# Nanobody substitutions at the interface with a DUF503 protein

Target, a DUF503 domain-containing protein from Acidobacteriota: MDVESPLFVAVAEIELHLPGARTLKDKRQDIRSLVERLRHRLTVLVVESDHQELHQRAALAVSAMATDAEAARGTVARALDVVHETFSGVVLDERVKVVQVR

Starting nanobody (VHH): QVQLVESGGGVVQPGRSLRLSCAASGFTISDRMMGWYRQAPGKQRELVASISISGSNTWYADSVKGRFTISRDNSKNTMYLQMNSLKPEDTAVYYCATGGDYENDEYGYWGQGTQVTVSS

Here is the predicted structure of the unmutated complex.
Amino acid sequence: MDVESPLFVAVAEIELHLPGARTLKDKRQDIRSLVERLRHRLTVLVVESDHQELHQRAALAVSAMATDAEAARGTVARALDVVHETFSGVVLDERVKVVQVR
Amino acid sequence: QVQLVESGGGVVQPGRSLRLSCAASGFTISDRMMGWYRQAPGKQRELVASISISGSNTWYADSVKGRFTISRDNSKNTMYLQMNSLKPEDTAVYYCATGGDYENDEYGYWGQGTQVTVSS
Repeated sequence: MDVESPLFVAVAEIELHLPGARTLKDKRQDIRSLVERLRHRLTVLVVESDHQELHQRAALAVSAMATDAEAARGTVARALDVVHETFSGVVLDERVKVVQVR
Repeated sequence: QVQLVESGGGVVQPGRSLRLSCAASGFTISDRMMGWYRQAPGKQRELVASISISGSNTWYADSVKGRFTISRDNSKNTMYLQMNSLKPEDTAVYYCATGGDYENDEYGYWGQGTQVTVSS
């Protein structure tokens, strides 16, 4: 048995468009709801990573850690599915990266 | 180096079909959302279809819904656009790209384009 198990971090980056948001307050309401949904349903860290000043754009970053790369990837993949299934706006882009950190 | 290469364009009569392919090299499409765009002469480039990383979520412009199908084969690092029931208004240069409906070059890659011409 190895002395240490490997550690992996998966990160998904998601670009969103909110065509129905007319103000930052409208956006903040929709993005908060989405972030809370992700945090509630999954074991992930979620942050709004860009476009905080734009009322019709948002970027999210979602991460999961595991000792198996495909497990970490699977968790962020489920997060992407939750976004596609429940977000009222448009998903413009998604990227996934898995990094071995040990 | 990163490259996206489209193929499968041509000249066809209305009502016919074409299948476009987009072969990627220098990166793996399995970690990116992918899309097809088109640009007709004198018009702005428009998103035609996009496909999620898993392939289970797709988006289509209203003008092509029910006629076009986007798909991906990650084992071949290739994306496809099946275009059925082609119309003259589908005439354009078609581009594959990473990502969806935005033009931020910082993280996007684009192909050179393939011409599709639908005419009698």

The site on the target combines a strand, Val90 to Val96, with a helical surface bearing Arg73, Asp81, His84 and Glu85. In the starting complex, binder Asp31, Met33 and Gly100 form backbone hydrogen bonds with target Val96, Glu94 and Leu92, respectively, while the CDR2 loop reaches target His84. Residues are numbered sequentially along each chain, without an antibody numbering scheme.

All structures and outcomes here are computed predictions, and real binding may differ. Each variant is compared with the reference, the best design up to that point, which is initially the starting nanobody.

## CDR2 and the target helix

Asn57Phe replaces a small polar CDR2 residue that rests against target His84. For this substitution, predicted binding to the target is higher. The phenyl ring keeps the His84 contact and also reaches target Asp81 and Glu85, so broader coverage of the helix may account for the gain in this background. The variant becomes the reference.

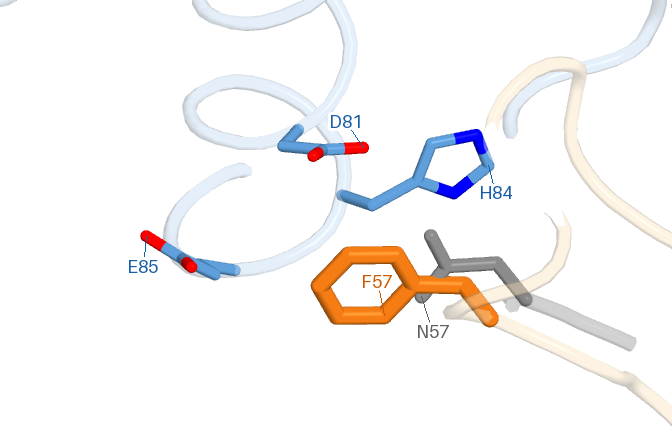
Asn57Phe beside target Asp81, His84 and Glu85, with the old side chain in gray, the new one in orange and target residues in blue. Throughout, dashed lines are the polar contacts of just the one model drawn; a bond that most other predictions lack is treated as absent in the text.

Phe57Met exchanges that ring, which lies across target Asp81, His84 and Glu85, for a flexible hydrophobic chain. With it in place, the binder is predicted to underperform the reference by a wide margin. Met57 touches only His84, and the backbone hydrogen bond between binder Gly100 and target Leu92 disappears. Hydrophobicity alone seems insufficient at this position.

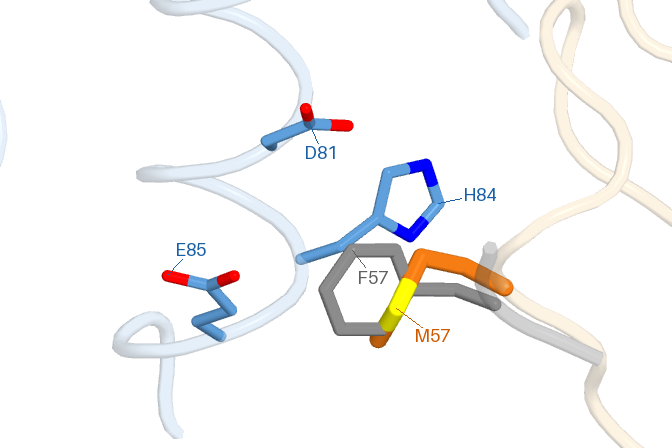
Phe57Met with target Asp81, His84 and Glu85.

Ser52Met lengthens another CDR2 side chain that contacts target His84. In the model, this variant binds much worse. It cannot be placed on the target with confidence, so no new contacts can be assigned. One possibility is that the space beside His84 accommodates serine but nothing as long as methionine.

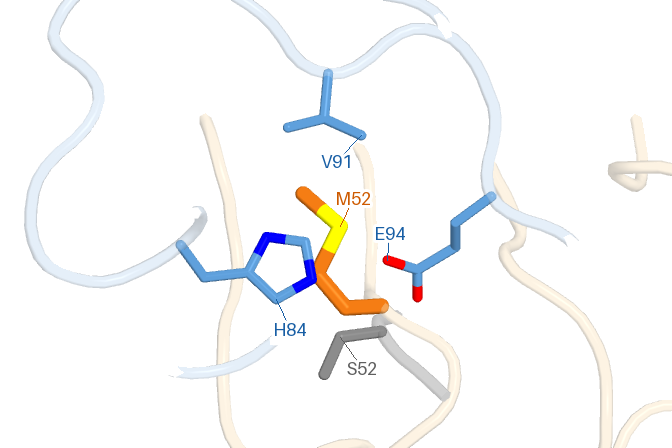
Ser52Met with target His84, Val91 and Glu94.

## CDR1 and CDR3 along the target strand

Arg32Lys alters a CDR1 residue that forms a salt bridge with target Asp93 and lies against target Arg95 despite their like charges. The substitution leaves the predicted hold on the target looser. Lys32 makes no stable contact, and neighboring binder Asp31 loses both its salt bridge to target Arg73 and its backbone hydrogen bond to Val96. Since the charge is conserved, the flat guanidinium group of arginine may be what helps seat this loop.

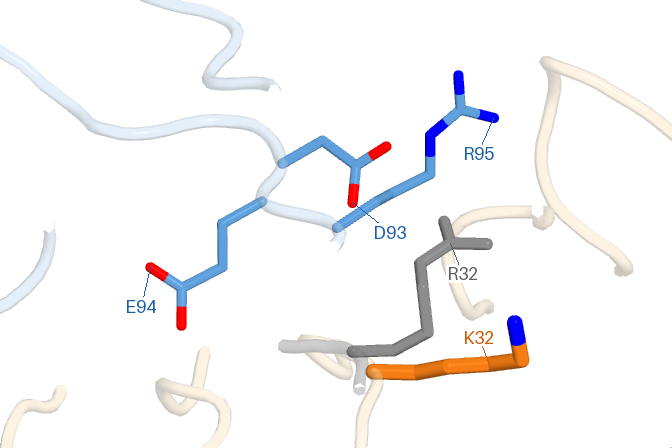
Arg32Lys with target Asp93, Glu94 and Arg95.

Gly99Ser adds a small polar side chain in CDR3, where glycine only grazes target Leu92 and Asp93. The prediction is a roughly equivalent binder. Ser99 forms no persistent contact with the target, which is consistent with the lack of effect. The reference keeps Gly99.

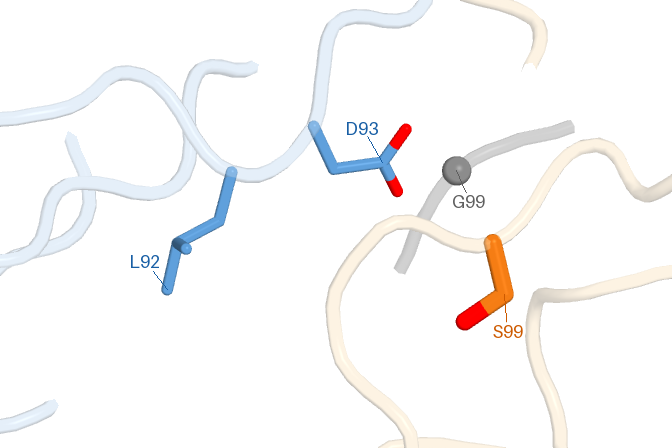
Gly99Ser with target Leu92 and Asp93.

## Loop positions near target His84 and Leu92

Phe57Pro puts proline in place of the ring that covers target Asp81, His84 and Glu85. Its computed effect on binding is unfavorable. Pro57 has no lasting contact with the target. Binder Thr58 now meets His84, while binder Tyr107 loses its contact with target Arg95. Proline restricts the backbone and may shift how CDR2 sits against the helix.

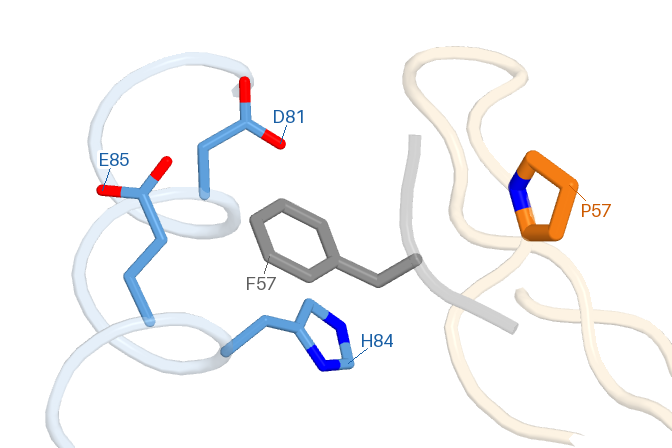
Phe57Pro with target Asp81, His84 and Glu85.

Ser52His introduces an imidazole ring where serine touches target His84. For this variant, predicted binding is far lower, and no reliable bound arrangement emerges. Histidine can form hydrogen bonds as serine does, so its bulk, a feature shared with methionine, is the more likely difficulty.

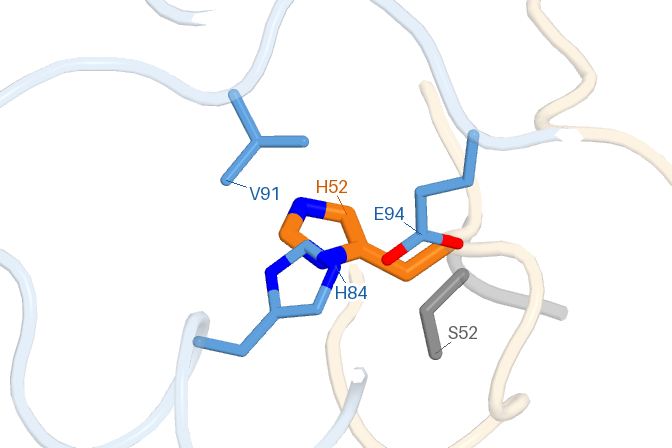
Ser52His, superimposed on the reference pose, with target His84, Val91 and Glu94.

Gly99Lys places a long, positively charged side chain at the CDR3 position that brushes target Leu92 and Asp93. With it in place, the binder approximately matches the reference in the prediction. Lys99 hydrogen bonds to the Leu92 backbone and lies against Asp93. However, the backbone bond from binder Gly100 to Leu92 is lost, as are the contacts of binder Met33 with target Val91 and binder Tyr107 with target Arg95. Gains and losses appear to cancel, and the substitution is not retained.

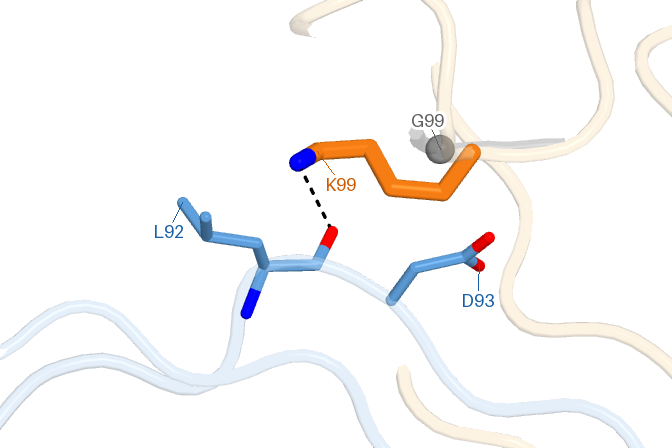
Gly99Lys with target Leu92 and Asp93.

Ser52Lys replaces the serine next to target His84 with a flexible, charged residue. The binder is expected to bind much worse, and the model finds no dependable placement for it. Hydrophobic, aromatic and charged replacements all fare alike here, which suggests a limit on size, although a specific need for the serine hydroxyl is not excluded.

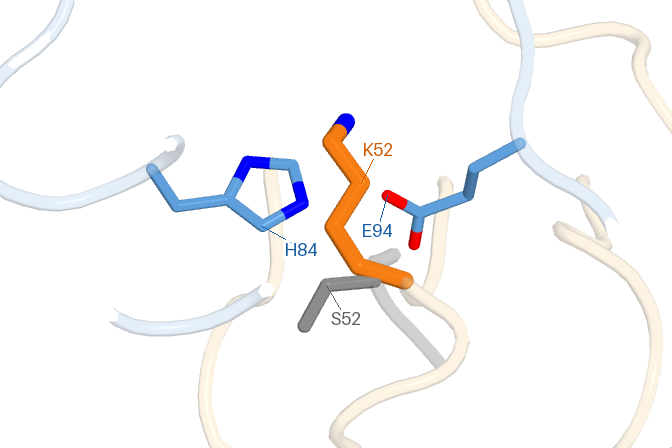
Ser52Lys with target His84 and Glu94.

## Packing on the target strand from Val91 to Val96

Met33His changes a CDR1 residue that lies against target Val91, Asp93 and Glu94 and pairs with the Glu94 backbone. The substitution leaves the modelled hold much looser. The bound geometry is too uncertain to yield contacts. A rigid, polar ring may fit poorly where an aliphatic chain lies along the strand.

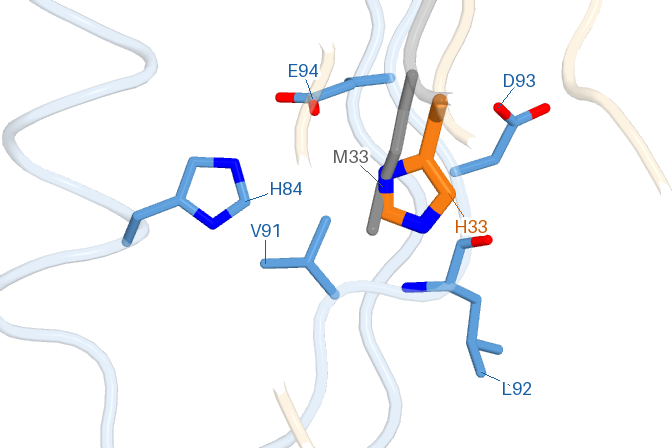
Met33His with target His84 and Val91 to Glu94.

Ile53Gly removes a branched CDR2 side chain. The isoleucine contacts target Glu94, Arg95 and Val96, and its backbone hydrogen bonds to Glu94. The prediction is a severely impaired binder with no well-defined position on the target. Glycine probably both sacrifices nonpolar packing and loosens the backbone that supplies the hydrogen bond.

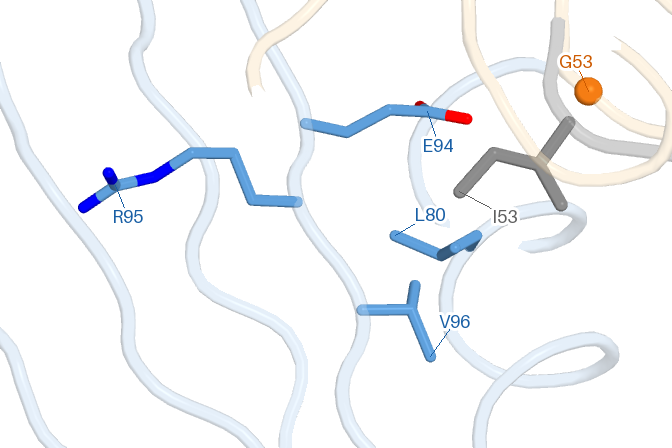
Ile53Gly with target Leu80, Glu94, Arg95 and Val96.

Met33Leu substitutes a branched side chain for the methionine that touches target Val91, Asp93 and Glu94. The computed effect is favorable. Leu33 preserves these contacts and the backbone bond to Glu94. Elsewhere, binder Trp59 gains contact with target Val90, while the salt bridge from binder Arg32 to Asp93 and the backbone bond from binder Gly100 to target Leu92 are lost. This exchange does not clearly explain the gain, though leucine may fill the same space with less flexibility. The new reference carries Asn57Phe and Met33Leu.

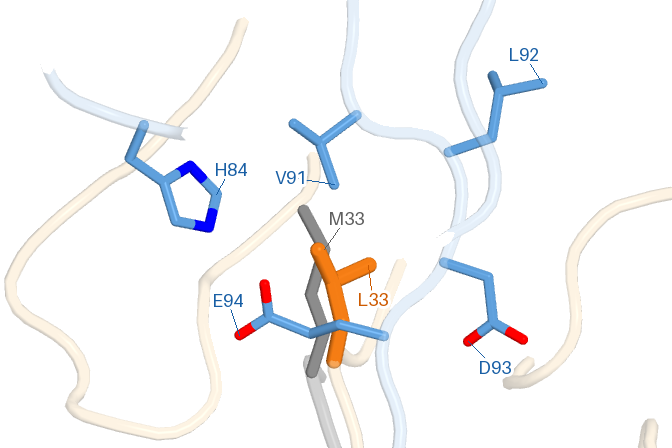
Met33Leu with target His84 and Val91 to Glu94.

Gly100Asn adds an amide side chain to a CDR3 residue that now only skims target Leu92 and Asp93. Predicted binding is essentially steady. Asn100 rests on Leu92, and binder Arg32 regains its salt bridge to Asp93 and hydrogen bonds to the backbone of target Glu94. The contacts do not explain why these additions bring no benefit. Gly100 stays in the reference.

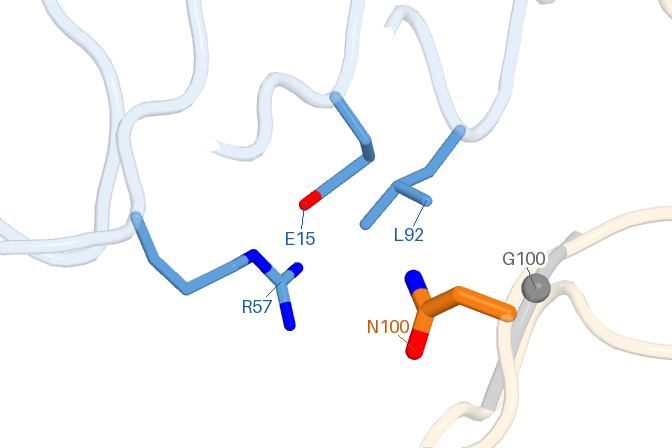
Gly100Asn with target Glu15, Arg57 and Leu92.

Leu33Gly strips the side chain from the residue that contacts target Val91, Asp93 and Glu94. With it in place, the binder is predicted to fall far below the reference, and no credible complex is obtained. Glycine could in principle still pair with the Glu94 backbone, so the result suggests that side-chain packing is needed as well.

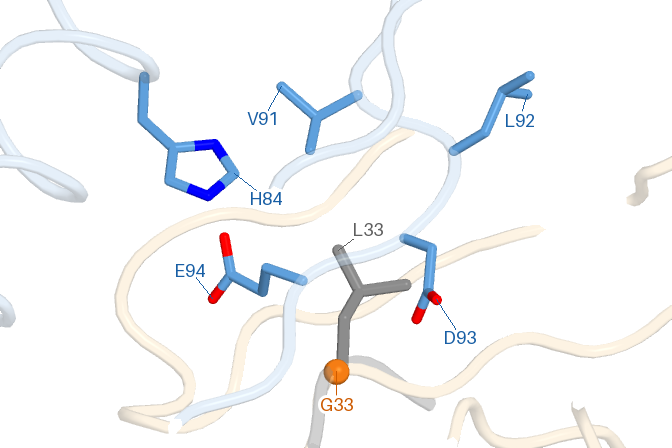
Leu33Gly, superimposed on the reference pose, with target His84 and Val91 to Glu94.

Leu33Glu sets an acidic side chain of similar size against the same target residues, Val91, Asp93 and Glu94. This variant is expected to bind much worse, and its placement is unresolved. A carboxylate would probably be costly to bury and would be repelled by Asp93 and Glu94. Together, the variants at position 33 point to a preference for a medium-sized nonpolar side chain.

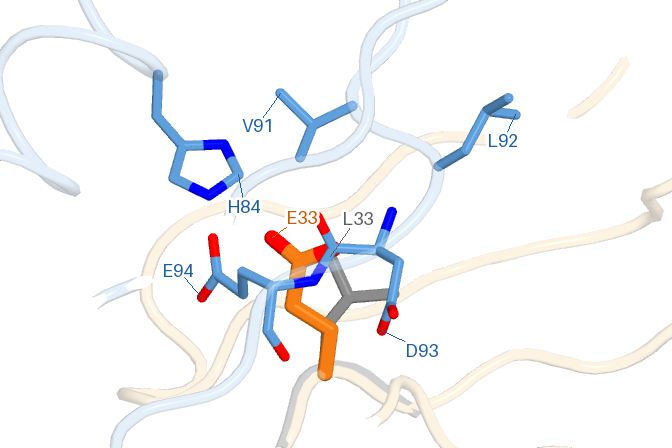
Leu33Glu, superimposed on the reference pose, with target His84 and Val91 to Glu94.

## CDR2 across the helix and strand

Phe57Asn returns the starting residue to the position facing target Asp81, His84 and Glu85, this time with Leu33 present. It leaves the predicted hold about as it was. Asn57 touches His84 and hydrogen bonds to Asp81, and binder Arg32 recovers its salt bridge with target Asp93. These polar interactions may offset the lost ring, so the advantage of phenylalanine appears to depend on the rest of the binder. The reference retains Phe57.

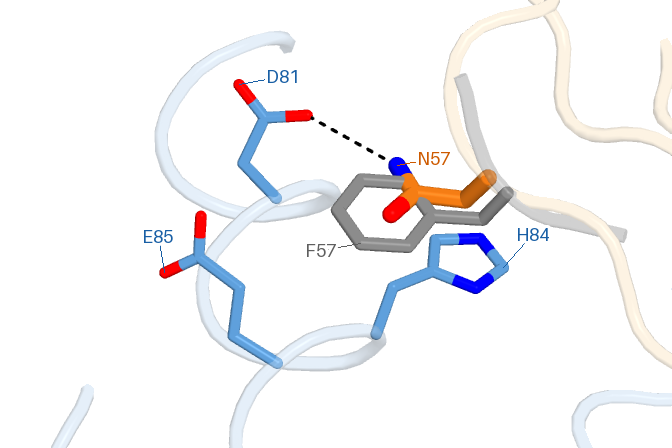
Phe57Asn with target Asp81, His84 and Glu85.

Ile53Gly, now in the Leu33 background, removes the side chain lying over target Glu94, Arg95 and Val96. The computed result is a greatly impaired binder, again without a trustworthy bound structure. The likely loss of packing and loop rigidity seems to matter whether position 33 holds methionine or leucine.

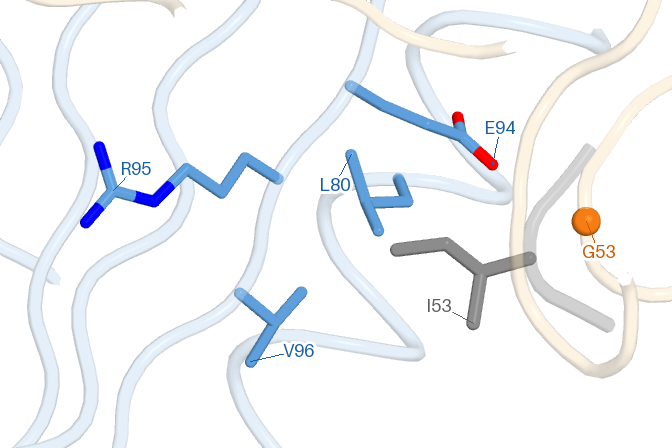
Ile53Gly in the Leu33 background, with target Leu80, Glu94, Arg95 and Val96.

Ser56Lys lengthens a CDR2 residue that has no consistent contact with the target and gives it a positive charge. The predicted effect is favorable. Lys56 forms a salt bridge with target Asp81, and no contact is lost elsewhere. Lysine probably has the reach and charge to engage an acidic helix residue that serine cannot. The substitution is carried forward.

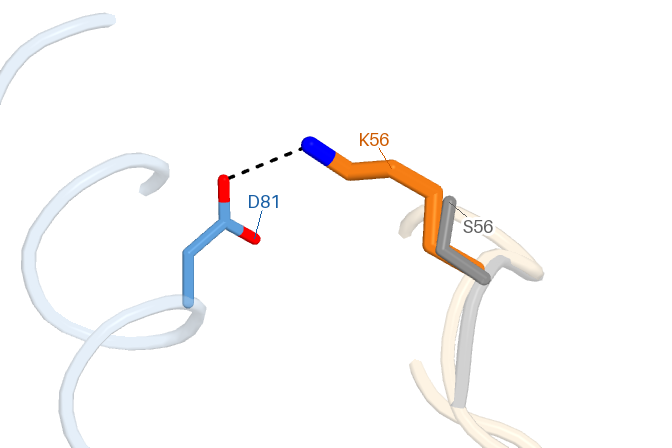
Ser56Lys with target Asp81.

## The complete interface

The best design overall carries Met33Leu, Ser56Lys and Asn57Phe. It is predicted to bind far better than the starting nanobody, and its interface is modelled with confidence.

Final sequence: QVQLVESGGGVVQPGRSLRLSCAASGFTISDRLMGWYRQAPGKQRELVASISISGKFTWYADSVKGRFTISRDNSKNTMYLQMNSLKPEDTAVYYCATGGDYENDEYGYWGQGTQVTVSS

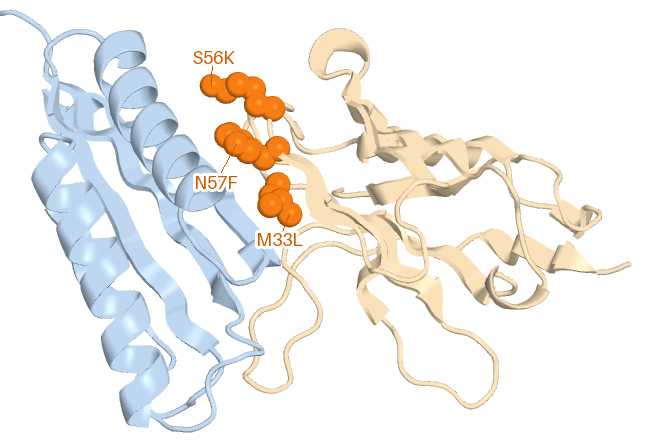
The final complex, with the target in pale blue, the binder in pale orange and the side chains that differ from the start as orange spheres.

The predictions favor a binder that pairs with the target strand through its backbone and covers it with aliphatic side chains. Binder Leu33 and Ile53 do both around target Glu94. Leucine outranks methionine at position 33, and isoleucine is strongly preferred to glycine at 53. Binder Asp31 links to target Arg73 and Val96, apparently supported by Arg32, for which lysine is a poorer choice.

On the helix, the predictions favor a small serine at binder position 52 beside target His84, and a lysine at 56 within reach of target Asp81. Binder position 57 suits phenylalanine, with asparagine about equal when Leu33 is present. Binder Trp59 on target Val90 and binder Tyr102 on target Glu15, Arg57 and Leu92 complete the surface, although neither is varied here. CDR3 positions 99 and 100 tolerate the substitutions examined but gain nothing from them.

The changes to avoid, according to the predictions, are larger side chains at binder position 52, glycine at 33 or 53, histidine or glutamate at 33, and methionine or proline at 57.